# Side-chain swaps at the interface of a minibinder and a phosphoesterase

The starting design was a 70-residue minibinder that rested its second and third helices, and the loop between them, against a phosphoesterase from the Terrabacteria group. All structures and binding effects described here were computed and would need experiments to confirm them.

Target sequence: MATIGVLSDTHLPKKGPQLPGIVLDKLQGVDLILHAGDLTTVSVLQSLTQIAPVQAVAGNVDPPELAAQLGWTRIVNVAGNRIGLTHGHLGHGKSTPERAWNTFAGQRTDIIIFGHSHISHEEWRDGVLLLNPGSPTDKRRQPNFSFCLLHISQQIEIEWVFFV

Starting binder sequence: MTFERAEKLIQNPRFRELYEEFYGRPLSVEYVDLNSEEDRKYLVFQIELFLENLLEKGKITEDEFEEFMQ

Structure prediction before any mutation:
Amino acid sequence: MATIGVLSDTHLPKKGPQLPGIVLDKLQGVDLILHAGDLTTVSVLQSLTQIAPVQAVAGNVDPPELAAQLGWTRIVNVAGNRIGLTHGHLGHGKSTPERAWNTFAGQRTDIIIFGHSHISHEEWRDGVLLLNPGSPTDKRRQPNFSFCLLHISQQIEIEWVFFV
Amino acid sequence: MTFERAEKLIQNPRFRELYEEFYGRPLSVEYVDLNSEEDRKYLVFQIELFLENLLEKGKITEDEFEEFMQ
Repeated sequence: MATIGVLSDTHLPKKGPQLPGIVLDKLQGVDLILHAGDLTTVSVLQSLTQIAPVQAVAGNVDPPELAAQLGWTRIVNVAGNRIGLTHGHLGHGKSTPERAWNTFAGQRTDIIIFGHSHISHEEWRDGVLLLNPGSPTDKRRQPNFSFCLLHISQQIEIEWVFFV
Repeated sequence: MTFERAEKLIQNPRFRELYEEFYGRPLSVEYVDLNSEEDRKYLVFQIELFLENLLEKGKITEDEFEEFMQ
């Protein structure tokens, strides 16, 4: 079994001086953290890396120097699963979920994780989990801040964390 | 550091011990495609960031940090 923290769109320091305590508390003990972009400083990676290794991609408002280090897409292999990681601001599609989906067209994936919209999204499409954790710091018009944990064994279980 | 150095470092017994002490889990590279140039570049970045965190937390000395970075 692998436990994965899944975040996106932290937008720090603009949306606060640090990650919320509930985020840091819930991430304790995870095997890996995935961040789908719009961090927007290396300080976010430093904080998360103190908890677990971090795989991240850049979003549309990340500084160019950080984006060059992170890249725009990544395939992450975890417990026999191929996870496509992208922000969702690039590629073909009229909506963020469609752009994320199309980014990995022609590639075998079990999970696609994206961000950008700040809208939590959980969808199973053609046997692939299409997942946006929302934002833990910038909920926009959503009723809650959010992020999630993935519990991966012979199956994938999503533990949503919604908070105010 | 170079990718060649990073590749040796992930096999280094002392580095692996520090990683496991820090995270409570053995180092795993299953997350990374070592044949991908993009993933290689990111791995170097992650190792450098991890070493900087170890130094900041007092888990290694400045001499050890410089030795790992070579």

In binder helix 2, Phe22 and Tyr23 covered the target from Thr49 to Pro53. In the loop, Arg25 formed a salt bridge with target Asp31, while Glu30 and Tyr31 lay near target Ala79 and Val78. From helix 3, Tyr42 and Gln46 hydrogen-bonded to the backbone of a target strand, Phe45 leaned on target helices, and Asp39 paired with target Arg74.

Each design was built from, and compared with, the best one so far, called the working design. All swaps were in the binder, and target residues are identified as such.

## The loop and its flanking helices

The first design had proline in place of Arg25, the partner of target Asp31, and lysine in place of Glu30, which hydrogen-bonded to the backbone of target Ala79. As modelled, the pair was a large loss for binding. No reliable bound arrangement emerged. Proline cannot form the salt bridge, although the charge reversal at position 30 may also have contributed.

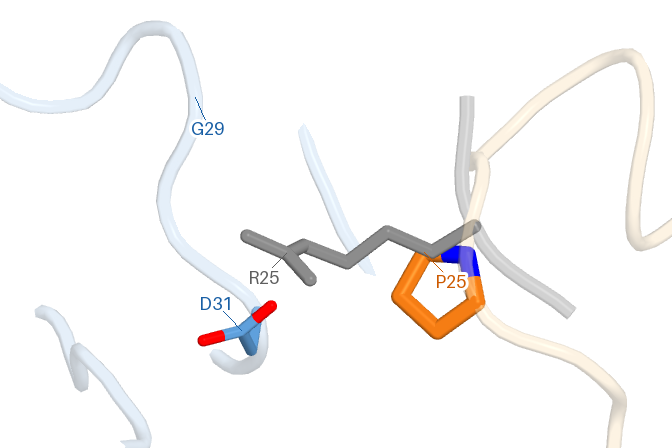
Proline (orange) in place of Arg25 (gray), with target Gly29 and Asp31 (blue). Here and below, any dashes link polar atoms that lie close in one sampled model; the text follows the consensus of the predictions, so the two can differ.

Tyrosine in place of Arg25, beside target Asp31, came with threonine in place of Phe45, which lay against target Leu45 and Gln69. The predicted verdict was much worse binding. The binder's position was uncertain, plausibly because it had lost both a positive charge and a broad nonpolar surface.

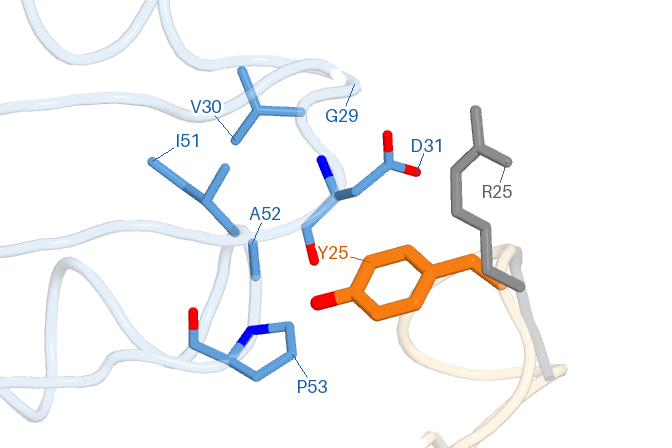
Tyrosine in place of Arg25, overlaid on the earlier pose, with target Gly29 to Asp31 and Ile51 to Pro53.

The next design combined threonine in place of Glu30, aspartate in place of Tyr42 and leucine in place of Glu52. Glu30 had reached target Ala79, and Glu52 had grazed target Gln46. Tyr42 had hydrogen-bonded to the backbone of target Val54 and Ala56 while resting against target Gln55, Leu70 and Arg74. Following these swaps, the complex was predicted to be far less stable. Its contacts could not be assigned, but aspartate was probably too short to replace tyrosine.

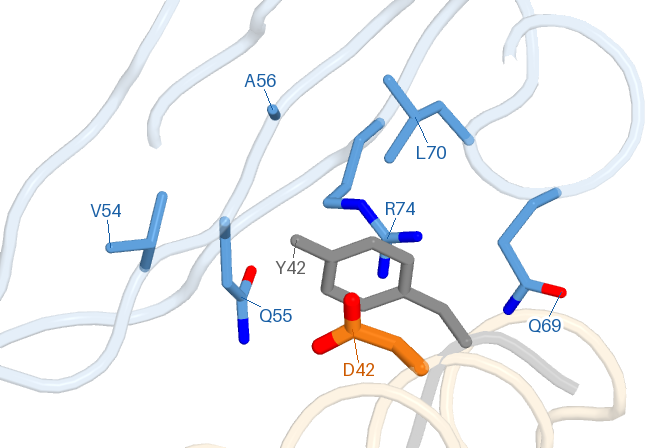
Aspartate in place of Tyr42, with target Val54, Gln55, Ala56, Leu70 and Arg74.

Glutamine in place of Tyr31, alanine in place of Phe45 and tyrosine in place of Gln46 altered residues that had touched, respectively, target Leu32 and Val78, target Leu45 and Gln69, and the backbone of target Val54. With these swaps, computed binding was far weaker than for the working design. No clear pose remained. Removing two aromatic rings was a possible cause, as was crowding at position 46.

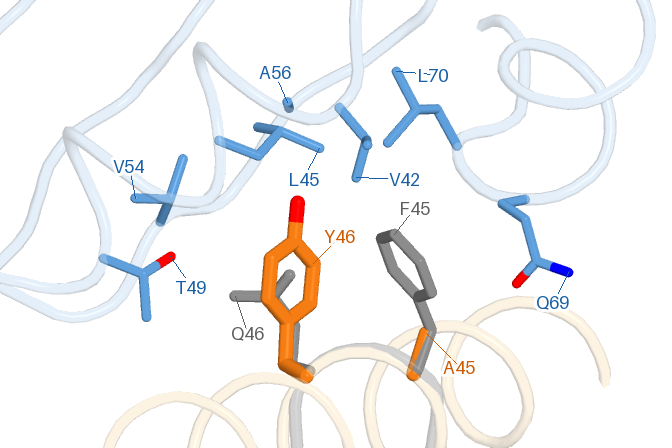
Tyrosine in place of Gln46 and alanine in place of Phe45, overlaid on the earlier pose, with target Leu45, Thr49, Val54, Gln69 and Leu70.

Aspartate in place of Tyr42, on the target strand, was then joined by glutamate in place of Phe22 and phenylalanine in place of Tyr23. Phe22 had contacted target Gln50, and Tyr23 had hydrogen-bonded to the backbone of target Thr49. The combination was a large predicted loss for binding. The binder could not be placed with confidence, perhaps because both tyrosine hydroxyls that reached the target backbone were gone.

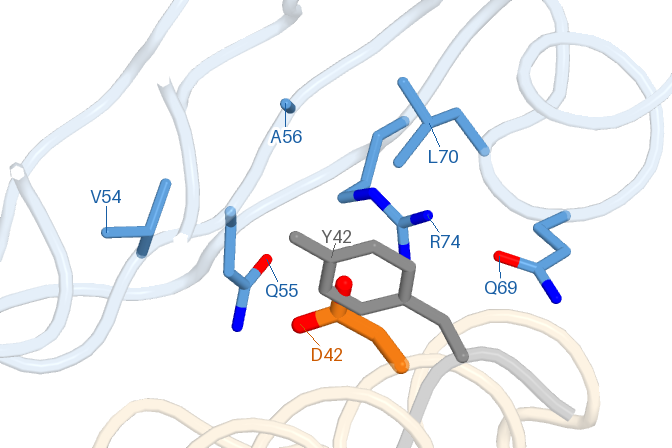
Aspartate in place of Tyr42, beside target Val54 to Ala56, Gln69, Leu70 and Arg74.

Another design had alanine in place of Tyr31, which covered target Leu32 and Val78, and histidine in place of the strand-binding Tyr42. These swaps greatly weakened predicted binding. Ala31 only brushed target Ile75 to Asn77. His42 hydrogen-bonded to target Gln55 and Arg74, and Asn53 to target Thr49, but these bonds apparently did not offset the lost packing and backbone bonds.

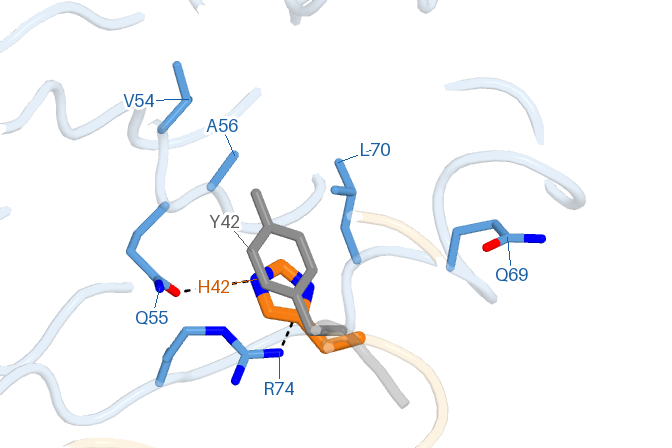
Histidine in place of Tyr42, with target Val54, Gln55, Ala56 and Arg74.

## Charged loop residues and helix 2

Serine in place of Glu30 changed only the residue bonded to the backbone of target Ala79. As modelled, the swap was of little consequence for binding. Ser30 made only faint contact with target Asn77, suggesting that the original hydrogen bond was dispensable.

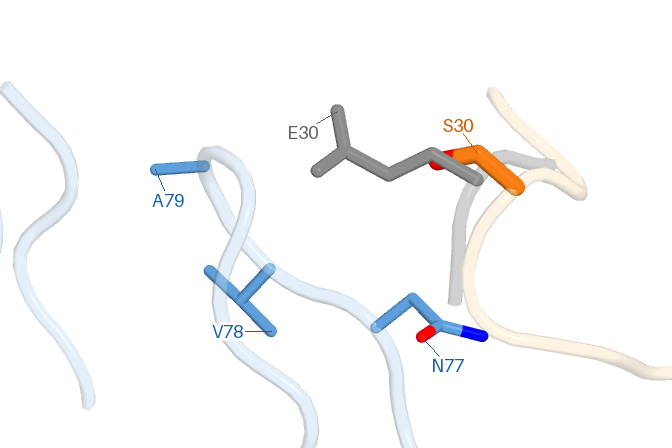
Serine in place of Glu30, with target Asn77, Val78 and Ala79.

Threonine in place of Phe22 and tryptophan in place of Tyr23 changed the rings covering target Thr49 to Pro53. The computed call was much worse binding. Trp23 kept the tyrosine's contacts, including the backbone bond, and Asn53 bonded to the backbone of target Gln46. Thr22 had no lasting contact, so losing Phe22 was a plausible cause, though the bulk of tryptophan could not be excluded.

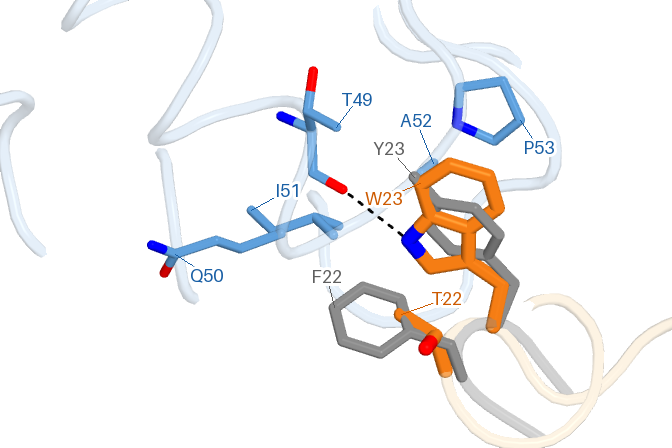
Tryptophan in place of Tyr23 and threonine in place of Phe22, with target Thr49 to Pro53.

Glutamate in place of Arg25 reversed the charge facing target Asp31. Following this swap, the modelled complex was far less stable. It had no well-defined arrangement, most likely because an attractive ion pair had become two repelling carboxylates.

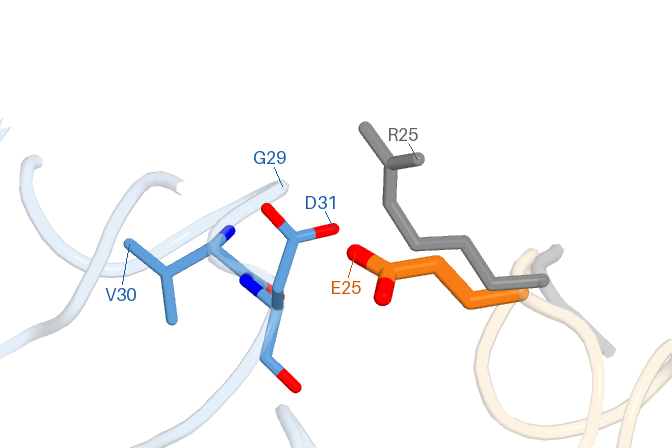
Glutamate in place of Arg25, overlaid on the earlier pose, with target Gly29, Val30 and Asp31.

## The face of helix 3

Glutamine in place of Phe45 put an amide where a ring had met target Leu45 and Gln69. With glutamine present, predicted binding was much weaker than for the working design. No dependable pose was found, suggesting that this patch needed a nonpolar partner.

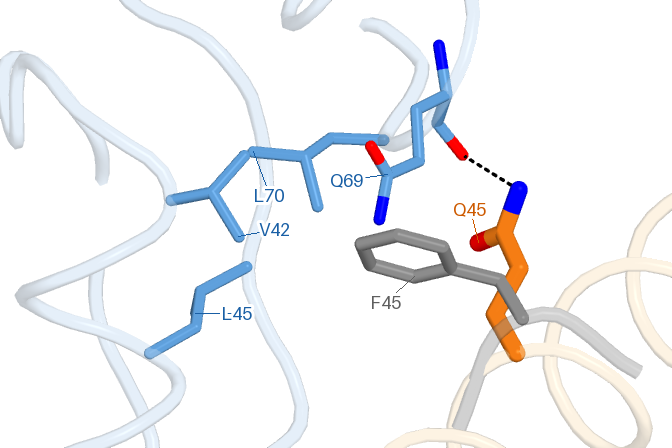
Glutamine in place of Phe45, with target Val42, Leu45, Gln69 and Leu70.

Asparagine in place of Phe45 presented a shorter amide to the same target residues. It was a large computed loss for binding. The pose was again unresolved. Both amides are costly to remove from water, and probably neither could cover target Leu45 as the ring had.

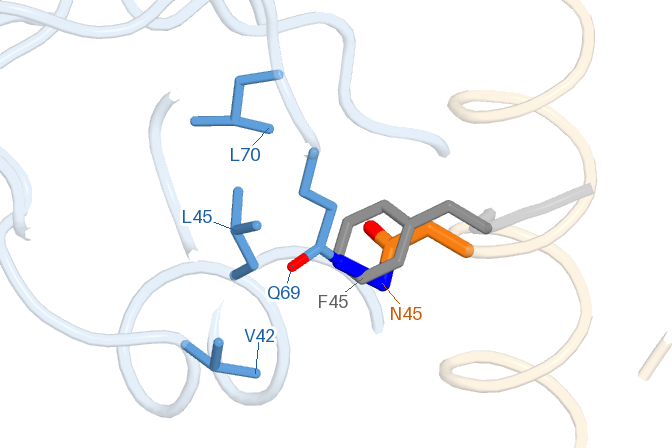
Asparagine in place of Phe45, with target Val42, Leu45, Gln69 and Leu70.

Serine in place of Tyr42 and tryptophan in place of Gln46 changed both partners of the target Val54 backbone. They came with phenylalanine in place of Leu49, which had skimmed target Leu45, Gln46 and Thr49. The set sharply weakened modelled binding. Contacts were uncertain, but serine probably fell short of the strand, and the larger rings may have crowded the interface.

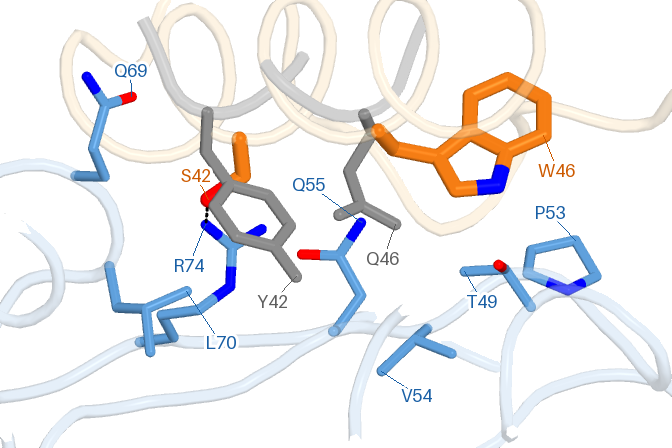
Serine in place of Tyr42 and tryptophan in place of Gln46, with target Thr49, Val54, Gln55, Leu70 and Arg74.

Histidine in place of the strand-binding Tyr42 was next combined with histidine in place of Val32 and glutamine in place of Leu49. Val32 had lightly touched target Gln55, and Leu49 the target helix around Gln46. By the prediction, this was a large loss for binding. Both histidines hydrogen-bonded to target Gln55 and Asn53 to target Thr49, while Gln49 made little contact. His42 kept the bond to target Ala56 but lost target Val54 and Leu70, so its shorter reach may have contributed.

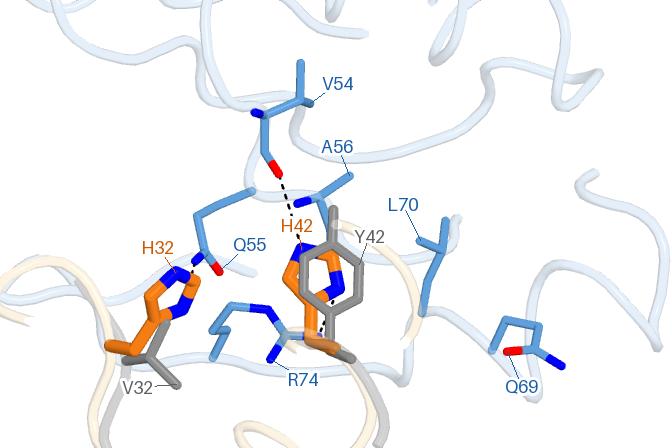
Histidines in place of Tyr42 and Val32, with target Val54 to Ala56, Leu70 and Arg74.

Leucine in place of Tyr42, at the target strand, was paired with aspartate in place of Glu52, a marginal neighbour of target Gln46. The predicted verdict was far worse binding. The binder had no trustworthy placement. Leucine is nonpolar but lacks the ring and hydroxyl, which suggested that hydrophobicity alone was insufficient here.

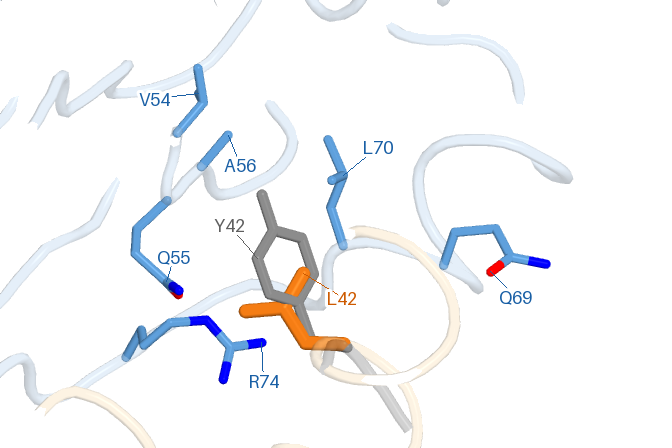
Leucine in place of Tyr42, with target Val54 to Ala56, Leu70 and Arg74.

## Around target Pro53 and along the binder loops

One design had phenylalanine in place of Tyr19, which grazed target Pro53, and glutamate in place of Asn53, which lay loosely by target Gln46, Thr49 and Gln50. Following these swaps, the complex was predicted to be about equally stable. Phe19 settled against target Pro53 and Glu53 against target Gln50, contacts that apparently brought little net benefit.

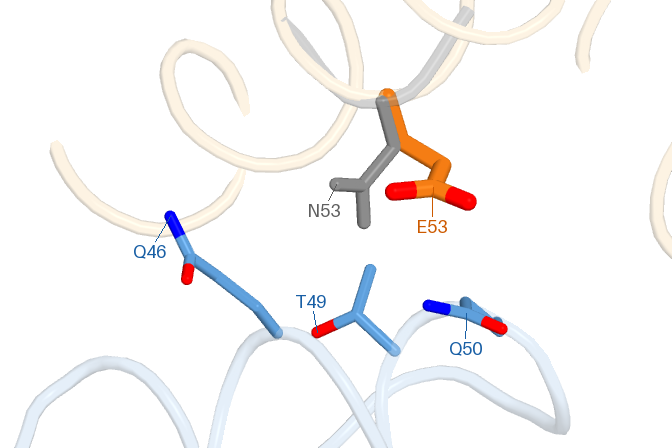
Glutamate in place of Asn53, with target Gln46, Thr49 and Gln50.

Tryptophan in place of Tyr19, near target Pro53, was combined with serine in place of Glu30, the partner of target Ala79. With both present, expected binding was about the same as for the working design. Trp19 rested on target Pro53, Ser30 brushed target Asn77, and Asn53 hydrogen-bonded to target Thr49 and Gln50. The added contacts seemed to matter little, and the starting sequence remained the working design.

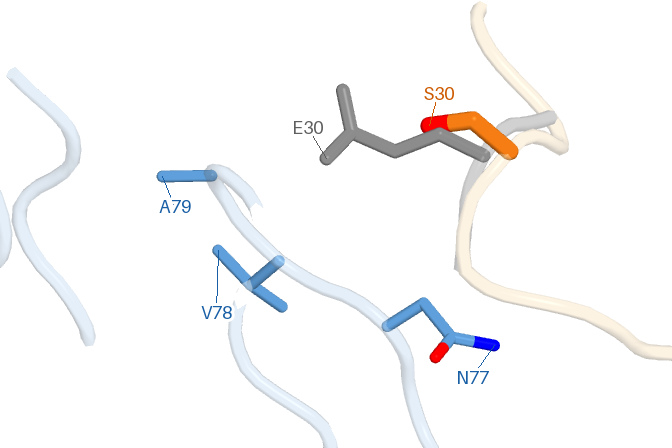
Serine in place of Glu30, beside target Asn77 to Ala79.

Tryptophan in place of Tyr19 was then joined by tyrosine in place of Val32 and phenylalanine in place of Gln46. The old residues had, respectively, grazed target Pro53, grazed target Gln55 and bonded to the backbone of target Val54. The combination was a predicted gain for binding and became the working design. Trp19 lay on target Pro53, Tyr32 hydrogen-bonded to target Gln55, and Phe46 nestled among target Thr49, Val54 and Leu70. Asn53 gained a bond to target Thr49, while Tyr42 lost its bond to target Val54. Because Trp19 had appeared in a neutral design, the other swaps were likelier contributors, but neither was isolated.

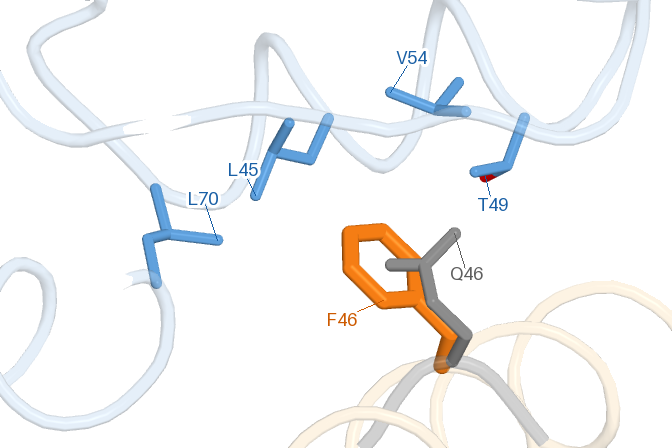
Phenylalanine in place of Gln46, with target Leu45, Thr49, Val54 and Leu70.

On this background came lysine in place of Arg25, the partner of target Asp31, and methionine in place of Phe46, which touched target Thr49, Val54 and Leu70. The pair strengthened predicted binding, and both swaps were carried forward. Lys25 kept the salt bridge and added a hydrogen bond to the backbone of target Gly29, whereas Met46 only skimmed target Val54 and Leu70. Glu30 regained its bond to target Ala79, and Tyr31 bonded to the backbone of target Asp31 while losing contact with target Val76. A better-seated loop may have been the reason, though either swap could have caused it.

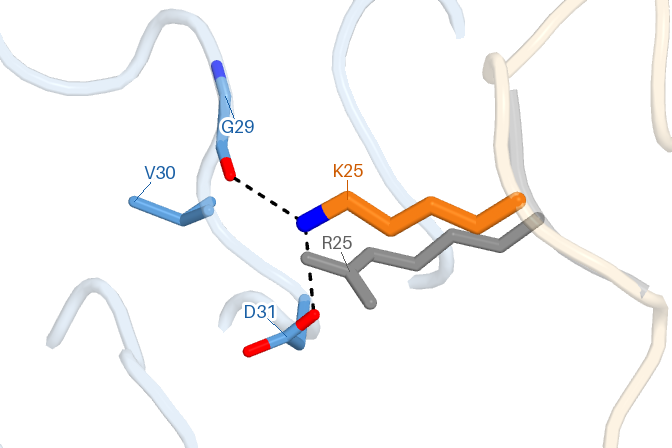
Lysine in place of Arg25, with target Gly29, Val30 and Asp31.

Tyrosine in place of Lys59 changed a loop residue beyond helix 3 that had no persistent target contact. As modelled, the swap was a gain for binding, and it was kept. Tyr59 made no steady contact either, although Tyr31 gained a backbone-to-backbone hydrogen bond with target Asn77. Contacts at the swapped position did not explain the result.

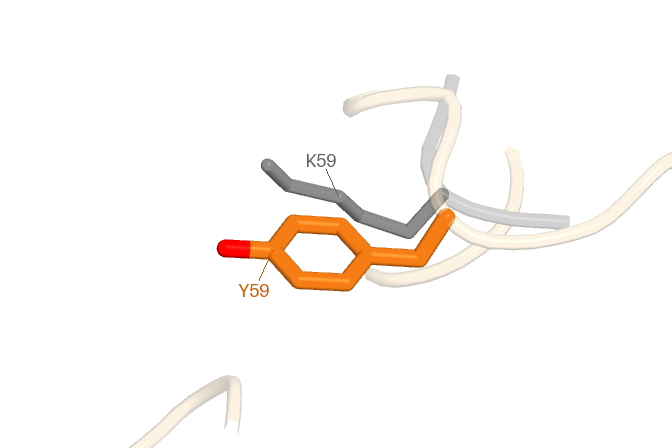
Tyrosine in place of Lys59, with no target residue near enough to be drawn.

## The interface as a whole

The best design overall carried Trp19, Lys25, Tyr32, Met46 and Tyr59. It was predicted to bind far better than the starting design, with a confidently modelled interface in which Tyr42 again bonded to both target Val54 and Ala56.

Final binder sequence: MTFERAEKLIQNPRFRELWEEFYGKPLSVEYYDLNSEEDRKYLVFMIELFLENLLEKGYITEDEFEEFMQ

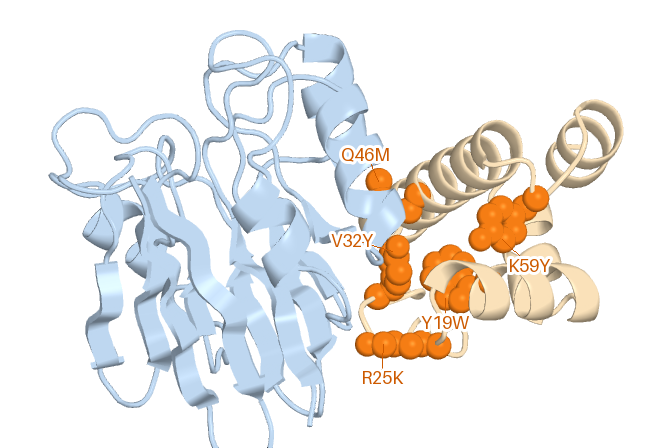
The final complex, with the target pale blue, the binder pale orange and side chains that differ from the start as orange spheres.

The predictions favored an interface carried by binder positions 25, 42 and 45. Position 25 called for a positive side chain facing target Asp31, and position 45 for a large nonpolar one against target Leu45, Gln69 and Leu70. Single swaps supported both preferences. At position 42 the predictions favored tyrosine, whose ring packed while its hydroxyl reached the target strand, although it was never replaced alone.

Combined swaps also pointed to keeping Phe22, Tyr23 and Tyr31, with tyrosine at position 32 facing target Gln55 and a nonpolar side chain at position 46 beside target Val54. Positions 19, 30 and 53 tolerated some change. The predictions disfavored an acidic residue at position 25, polar amides at position 45 and designs with a shorter side chain at position 42, even when these made new hydrogen bonds nearby.